# Nanobody design review: a bacterial response regulatory domain-containing protein

Target sequence: MAKVLLVESDEGTRYLYKVAITFQRIDVEEAENLGQAIELLKRDKYDLVLFDIMTEDFDNLNIFDELKKAKDGIPVVIVSDLKNSSAMKHASILGACDYLVKSENTIGDIIKRVRSIVDDKAKA

Starting nanobody, numbered sequentially along the chain: QVQLVETGGGLVQTGGSLRLSCKASGRSISNYAMGWFRQAPGKERDFVAKISPSGNLITYADSVKGRFTISRDNASNMVYLLMNNLKPEDTAVYYCAAALYGFFDLEEESDADYWGQGTQVTVSS

Structure prediction before any mutation:
Amino acid sequence: MAKVLLVESDEGTRYLYKVAITFQRIDVEEAENLGQAIELLKRDKYDLVLFDIMTEDFDNLNIFDELKKAKDGIPVVIVSDLKNSSAMKHASILGACDYLVKSENTIGDIIKRVRSIVDDKAKA
Amino acid sequence: QVQLVETGGGLVQTGGSLRLSCKASGRSISNYAMGWFRQAPGKERDFVAKISPSGNLITYADSVKGRFTISRDNASNMVYLLMNNLKPEDTAVYYCAAALYGFFDLEEESDADYWGQGTQVTVSS
Repeated sequence: MAKVLLVESDEGTRYLYKVAITFQRIDVEEAENLGQAIELLKRDKYDLVLFDIMTEDFDNLNIFDELKKAKDGIPVVIVSDLKNSSAMKHASILGACDYLVKSENTIGDIIKRVRSIVDDKAKA
Repeated sequence: QVQLVETGGGLVQTGGSLRLSCKASGRSISNYAMGWFRQAPGKERDFVAKISPSGNLITYADSVKGRFTISRDNASNMVYLLMNNLKPEDTAVYYCAAALYGFFDLEEESDADYWGQGTQVTVSS
């Protein structure tokens, strides 16, 4: 069964993502912040990181370098309220597979993209 | 199964412009990273540009940055490459490529899942 690391600081939003991911029969591990996510990446293996980035997370470039090292080639999909070139450049530097803007994507849309990635990894 | 067909190639003078189109069929490309590669005579297929499934992440090869623009229209299943200020060294067969959520890696020939047949671009002096 595919396993996703969900990084989301807002408890309500984190719950909604967890429910949607679990409904798709995907195991989910939760992290409230980037520091927790990095520690989990060091201890366990994941098929995808779903990272809901807040504005203040973009101000901490040192943590982004640590995430890039810790993810070790695991696909990262970034979700954010921000639609600007600086945020998207940081996502590209991190090696993100895609960047989804919350105003343009429902939770259902986001989970459909998560499902598409994990299905591709499951192909023989 | 994804089928890709490129159009829009041709002969153009140095400094000119062309717009390449890539029509996908068989499946929607909305979940695919899309890219353009090119192959000059006697050379390997080289990366030109890539665009993520959402269109929000875009990368160009250094040699084309500022002159070429990649775009996509998922509703019409189309990908485009607008090429401005063309130079003789841009002469090549241009290929459209697709990879399922492979944006990060779509810079080598081995990274693509599907390829088009190619369209010739010739830039005269």

All structures here are computed models, and the binding outcomes are predictions drawn from them, not measurements.

## CDR2 at the target strand

Trial 1 makes the change S54D in CDR2. Binder S54 hydrogen bonds to target D98 through both backbone and side chain, and also to the backbone of target Y99. Against the starting sequence, which serves as the working design, predicted binding is far worse, and the change is dropped. The variant cannot be placed reliably, but a carboxylate here probably repels D98 while removing a hydrogen bond donor.

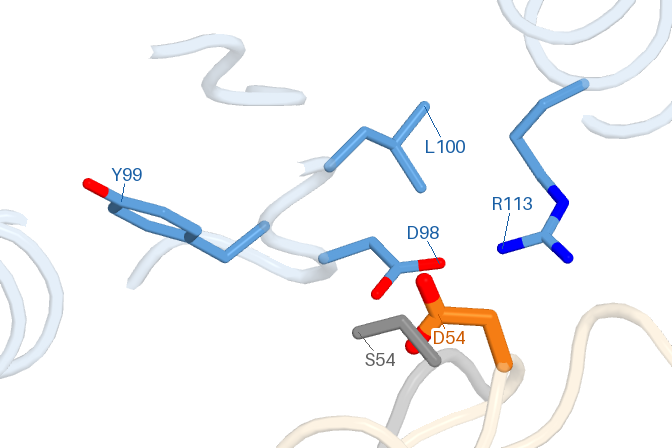
S54D is shown with the old side chain in gray, the new one in orange, and target D98, Y99, L100 and R113 in blue. Throughout, dashed lines are the polar contacts of just the one model drawn; the text counts only contacts that most of the models share.

Trial 2 tests P53K, replacing a proline that rests against target D98. For binding to the target, the change is predicted to be very harmful, so proline stays. No dependable complex emerges. Although lysine could in principle pair with D98, the loop may need proline's compact shape and restricted backbone to position the serines on either side.

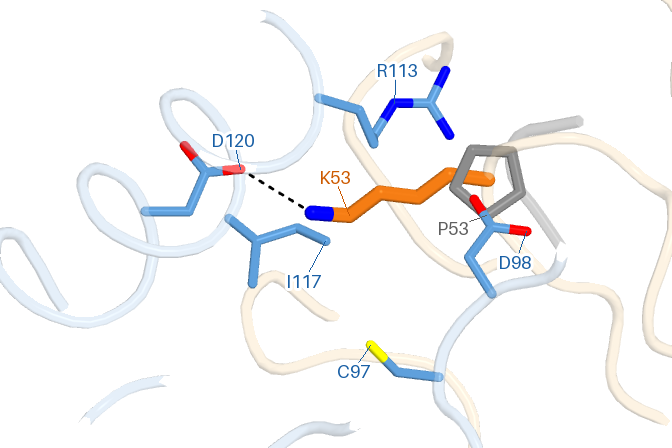
P53K is shown near target C97, D98 and R113.

## CDR1 and CDR3 at the target helix

Trial 3 combines N31I in CDR1 with L100R and F104S in CDR3. The original residues lie against target S116, D120 and G95, respectively. In this variant, modeled recognition of the target is better, and all three changes enter the working design.

Binder I31 spans target S116, I117 and D120, and binder S104 still meets G95. Binder R100 forms a salt bridge with D120, hydrogen bonds to its backbone and touches target A124. Binder Y32 and Y101 also gain hydrogen bonds to D120. Better pairing with this acid plausibly helps, though the trial cannot apportion credit.

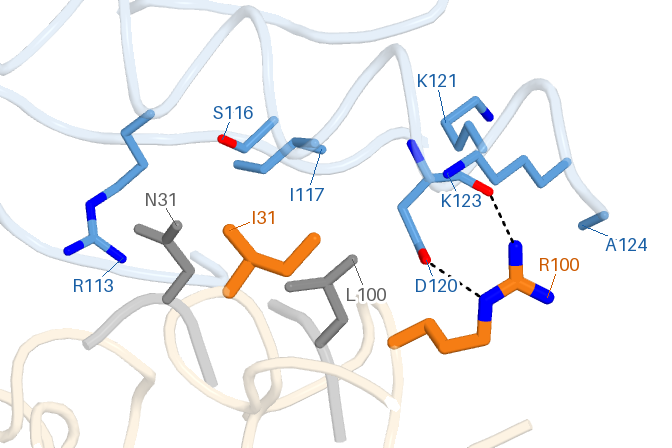
N31I and L100R are shown with target S116, I117, D120 and A124.

Trial 4 makes R100E, reversing the charge that pairs with target D120. Compared with the working design, predicted binding is worse, and arginine is retained. Glutamate only grazes target A124, and binder Y32 and Y101 lose their hydrogen bonds to D120. Repulsion between the two acids probably unsettles the neighboring contacts.

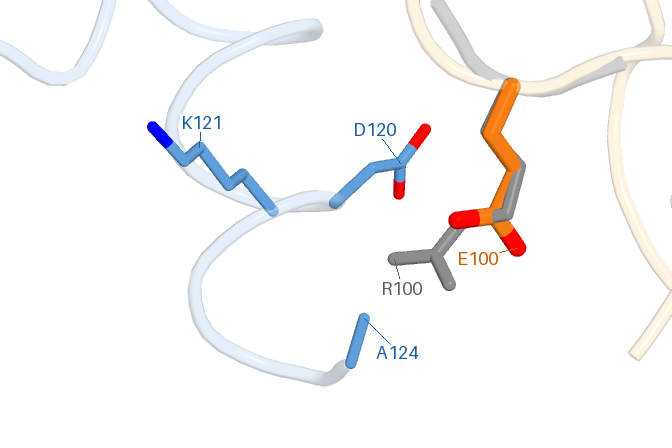
R100E is shown beside target D120, K121 and A124.

Trial 5 combines R100S, Y101Q and F103M. Binder R100 pairs with target D120, and F103 touches target C97. Binder Y101 lies against target P75, I117, D120 and K121, hydrogen bonding to the last two. The set is inconsequential for predicted binding and is not adopted.

Serine scarcely reaches D120 and methionine finds no lasting contact. However, the backbone of binder Q101 bonds to D120, and binder S104 gains a bond to the backbone of target G95. These may offset the losses, which extend to several CDR1 contacts.

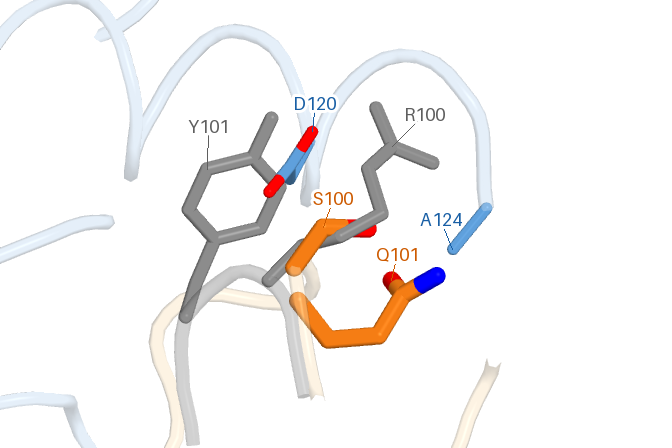
Y101Q and R100S are shown near target D120 and A124, with the old binder laid onto the new pose.

## Across the strand and helix

Trial 6 introduces S54G, N56P and Y101I. Binder S54 bonds to target D98 and Y99, N56 touches target M88 and bonds to the Y99 backbone, and Y101 contacts target P75 and the helix. Predicted recognition is much poorer, and the set is dropped. There is no trustworthy pose to inspect. Glycine and proline remove polar side chains from CDR2 and could reshape it, but losing the tyrosine may also matter.

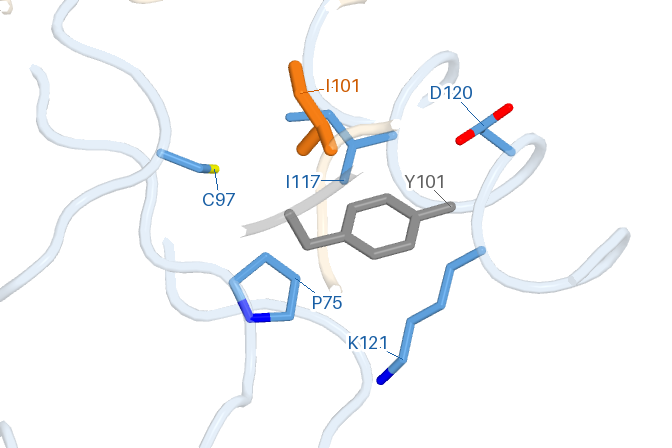
Y101I is shown among target P75, I117, D120 and K121.

Trial 7 combines S52T, Y101F and S104Q. Binder S52 bonds to target D98, Y101 bonds to target D120 and K121, and S104 touches target G95. Relative to the working design, computed binding is worse, so none is kept.

Threonine and glutamine preserve their predecessors' contacts. Phenylalanine stays against the helix but loses the hydrogen bonds and the contact with target P75, and binder F103 leaves target C97. The missing hydroxyl is a plausible cause, although it is not tested alone.

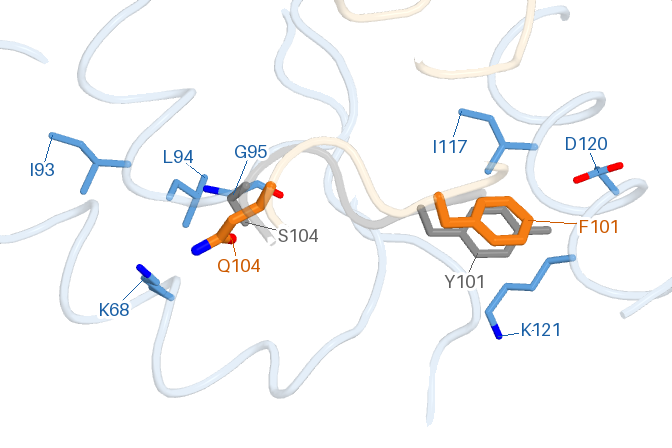
Y101F and S104Q are shown with target G95, I117, D120 and K121.

Trial 8 tests I31N, R100S and Y101W. All three outgoing residues contact target D120, with I31 also covering target S116 and I117. The net effect on predicted binding is negligible, and the working design stands. Asparagine hydrogen bonds to target R113 and S116, serine touches D120, and tryptophan rests on target P75 and K121. The new CDR1 bonds may compensate for those lost at D120.

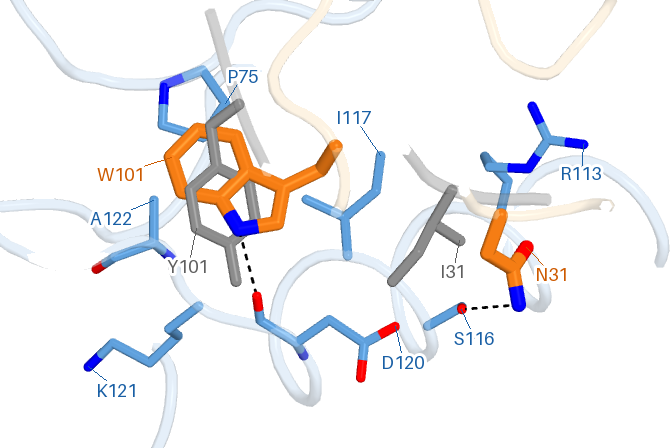
Y101W and I31N are shown with target P75, R113, S116 and K121.

Trial 9 makes R100L alone, returning the salt bridge partner of target D120 to its starting identity. In this variant, modeled recognition is poorer, so arginine stays. Leucine touches D120 but cannot pair with its charge, and binder Y101 loses a hydrogen bond there. This suggests that arginine contributes to the gain in trial 3, although the serine combinations show it is not indispensable.

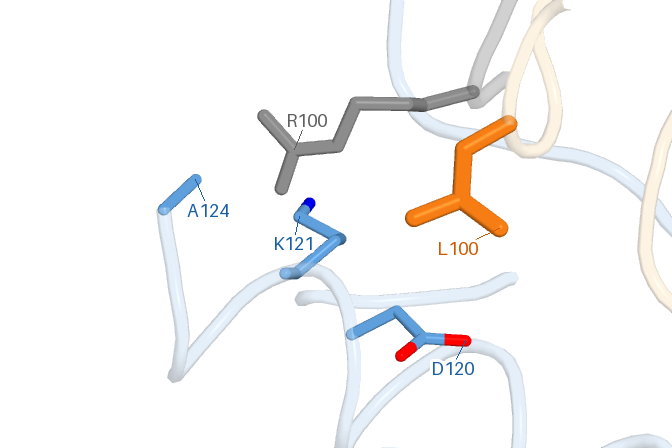
R100L is shown next to target D120, K121 and A124.

Trial 10 tests S54H, at the serine that bonds to target D98 and Y99. Against the working design, predicted binding is far worse, and the change is rejected. Histidine keeps the backbone bond to D98 and reaches target L100, but the side chain bonds disappear and binder S52 loses its hold on D98. Together with S54D, this points to a site suited to a small hydroxyl group.

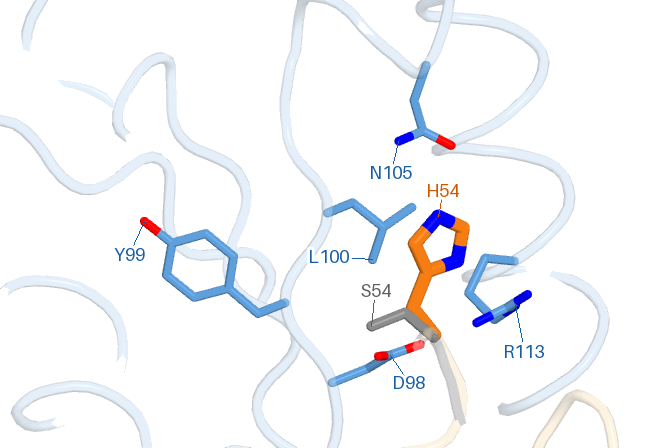
S54H is shown against target D98, Y99 and L100.

Trial 11 makes Y32H in CDR1, where tyrosine touches and hydrogen bonds to target D120. The change is predicted to benefit binding and joins the working design. Histidine itself has no persistent target contact. Elsewhere, binder N56, Y101 and F103 gain packing with target Y99, A124 and P75, respectively. Binder R27 loses both a salt bridge to D120 and an unfavorable approach to target K123. The benefit may be indirect, arising as the loops resettle.

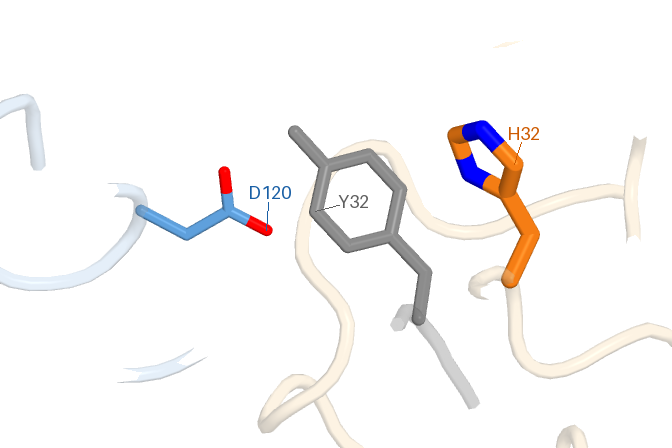
Y32H is shown with target D120.

Trial 12 combines I31Y, S52V and G102P. Binder I31 now only brushes target R113 and S116, S52 bonds to target D98, and the G102 backbone bonds to target D120. Predicted recognition is much poorer, and the set is discarded.

Tyrosine meets target K112 and R113, valine meets target C97 and D98, and proline meets target I117, but both hydrogen bonds are gone. Valine lacks a hydroxyl and proline a backbone NH, so either could contribute to the decline.

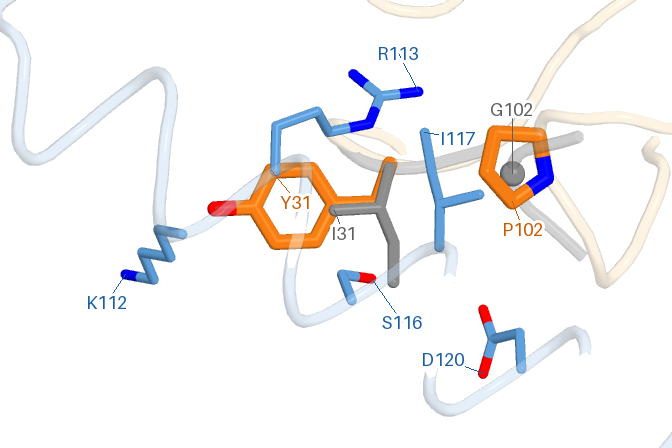
G102P and I31Y are shown with target K112, R113, I117 and D120.

Trial 13 introduces N56Q, L57D and Y101L. Binder N56 contacts target M88 and Y99, L57 nestles among target M88, A91, A96, D98 and Y99, and Y101 now lies against target D120 and A124. Compared with the working design, computed binding is far worse, and nothing carries forward. The variant's placement is uncertain. Aspartate seems ill suited to a largely nonpolar patch beside D98, but the other changes may share responsibility.

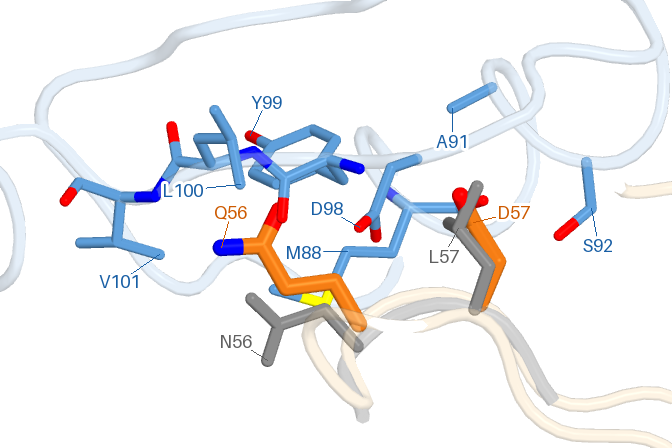
L57D and N56Q are shown near target M88, A91, D98 and Y99, with the variant laid onto the earlier design's pose.

## The helix face around target D120

Trial 14 makes G102L in CDR3, where glycine contributes a backbone hydrogen bond to target D120. For binding to the target, the change is predicted to be beneficial, and it is kept. Leucine preserves that bond and adds packing against target S116, I117 and D120, while binder F103 trades I117 for target A124. Leucine probably fills available space along the helix while retaining the backbone NH that proline lacks.

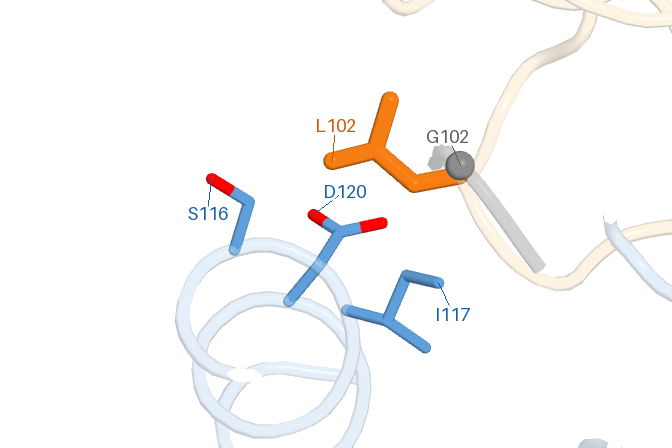
G102L is shown beside target S116, I117 and D120.

Trial 15 combines S30T, I31V and Y101L. Both CDR1 residues skim target R113, while Y101 rests on target D120 and A124. In this variant, modeled recognition is much poorer, and the working design is unchanged. Threonine remains peripheral, valine touches target S116, and the new leucine meets target K121 and A124. Binder L102 loses its S116 contact and its backbone bond to D120, which may explain part of the drop.

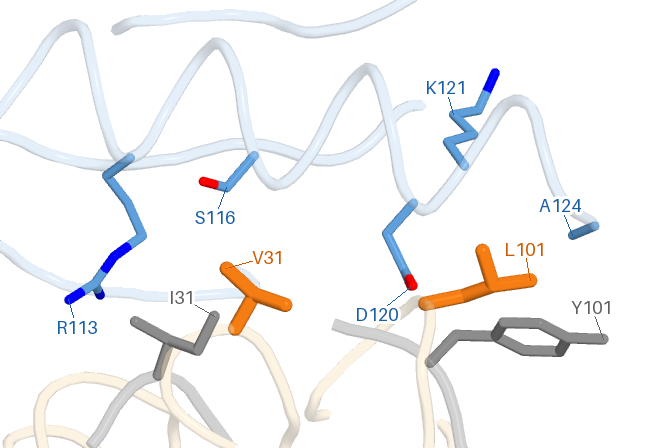
Y101L and I31V are shown with target S116, D120, K121 and A124.

Trial 16 tests Y101I alone, replacing the ring that lies on target D120 and A124. Against the working design, predicted binding is far worse, so tyrosine stays. Isoleucine contacts only target K121, and binder P53, N56 and L102 each lose a packing contact. A branched aliphatic side chain here may shift how the whole binder sits, consistent with the poor predictions for every leucine or isoleucine variant at this position.

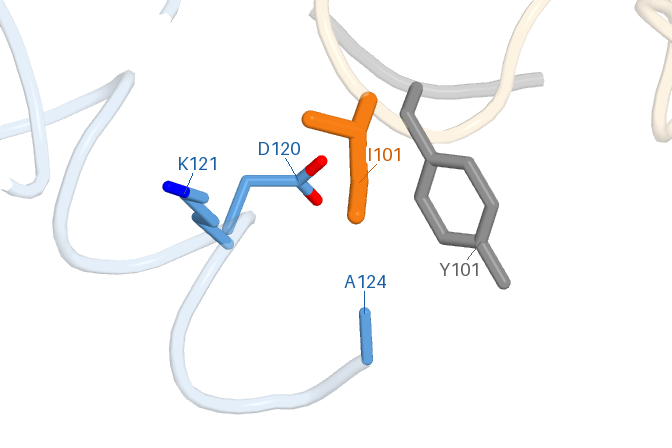
Y101I is shown near target D120, K121 and A124.

## The interface as a whole

The best design comes from trial 14 and carries N31I, Y32H, L100R, G102L and F104S. It is predicted to bind far better than the start, with a confidently modeled interface.

Final sequence: QVQLVETGGGLVQTGGSLRLSCKASGRSISIHAMGWFRQAPGKERDFVAKISPSGNLITYADSVKGRFTISRDNASNMVYLLMNNLKPEDTAVYYCAAARYLFSDLEEESDADYWGQGTQVTVSS

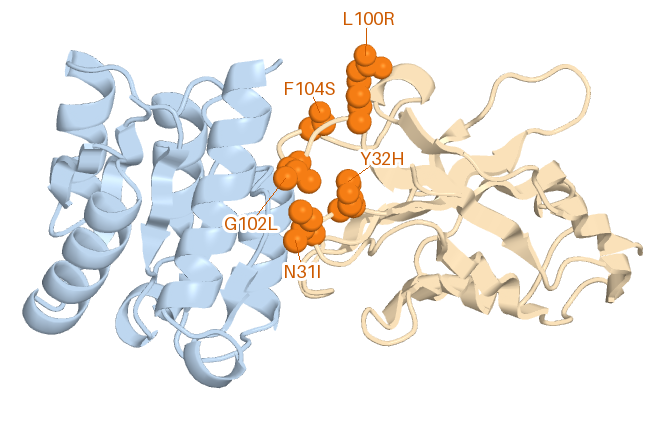
The final complex is shown with the target in pale blue, the binder in pale orange, and side chains that differ from the start as orange spheres.

The predictions favor a binder that holds both the target strand at D98 and Y99 and the helix around D120. At the strand, they favor the original CDR2: small hydroxyls at binder positions 52 and 54, proline at 53, a hydrogen bonding asparagine at 56 and a hydrophobic leucine at 57. Only 53 and 54 are tested individually.

At the helix, they favor binder Y101, a leucine at 102 that adds packing while keeping its backbone bond, and F103 alongside. Arginine is preferred to leucine or glutamate at binder position 100, and histidine to tyrosine at 32, although neither is among the final model's main contacts.

The predictions argue against acidic or bulky residues at binder position 54, lysine at 53, an acid at 100 and branched aliphatic residues at 101, where glutamine and tryptophan are tolerated in combinations. Valine at 52, aspartate at 57 and proline at 102 also warrant caution, though each appears only alongside other changes.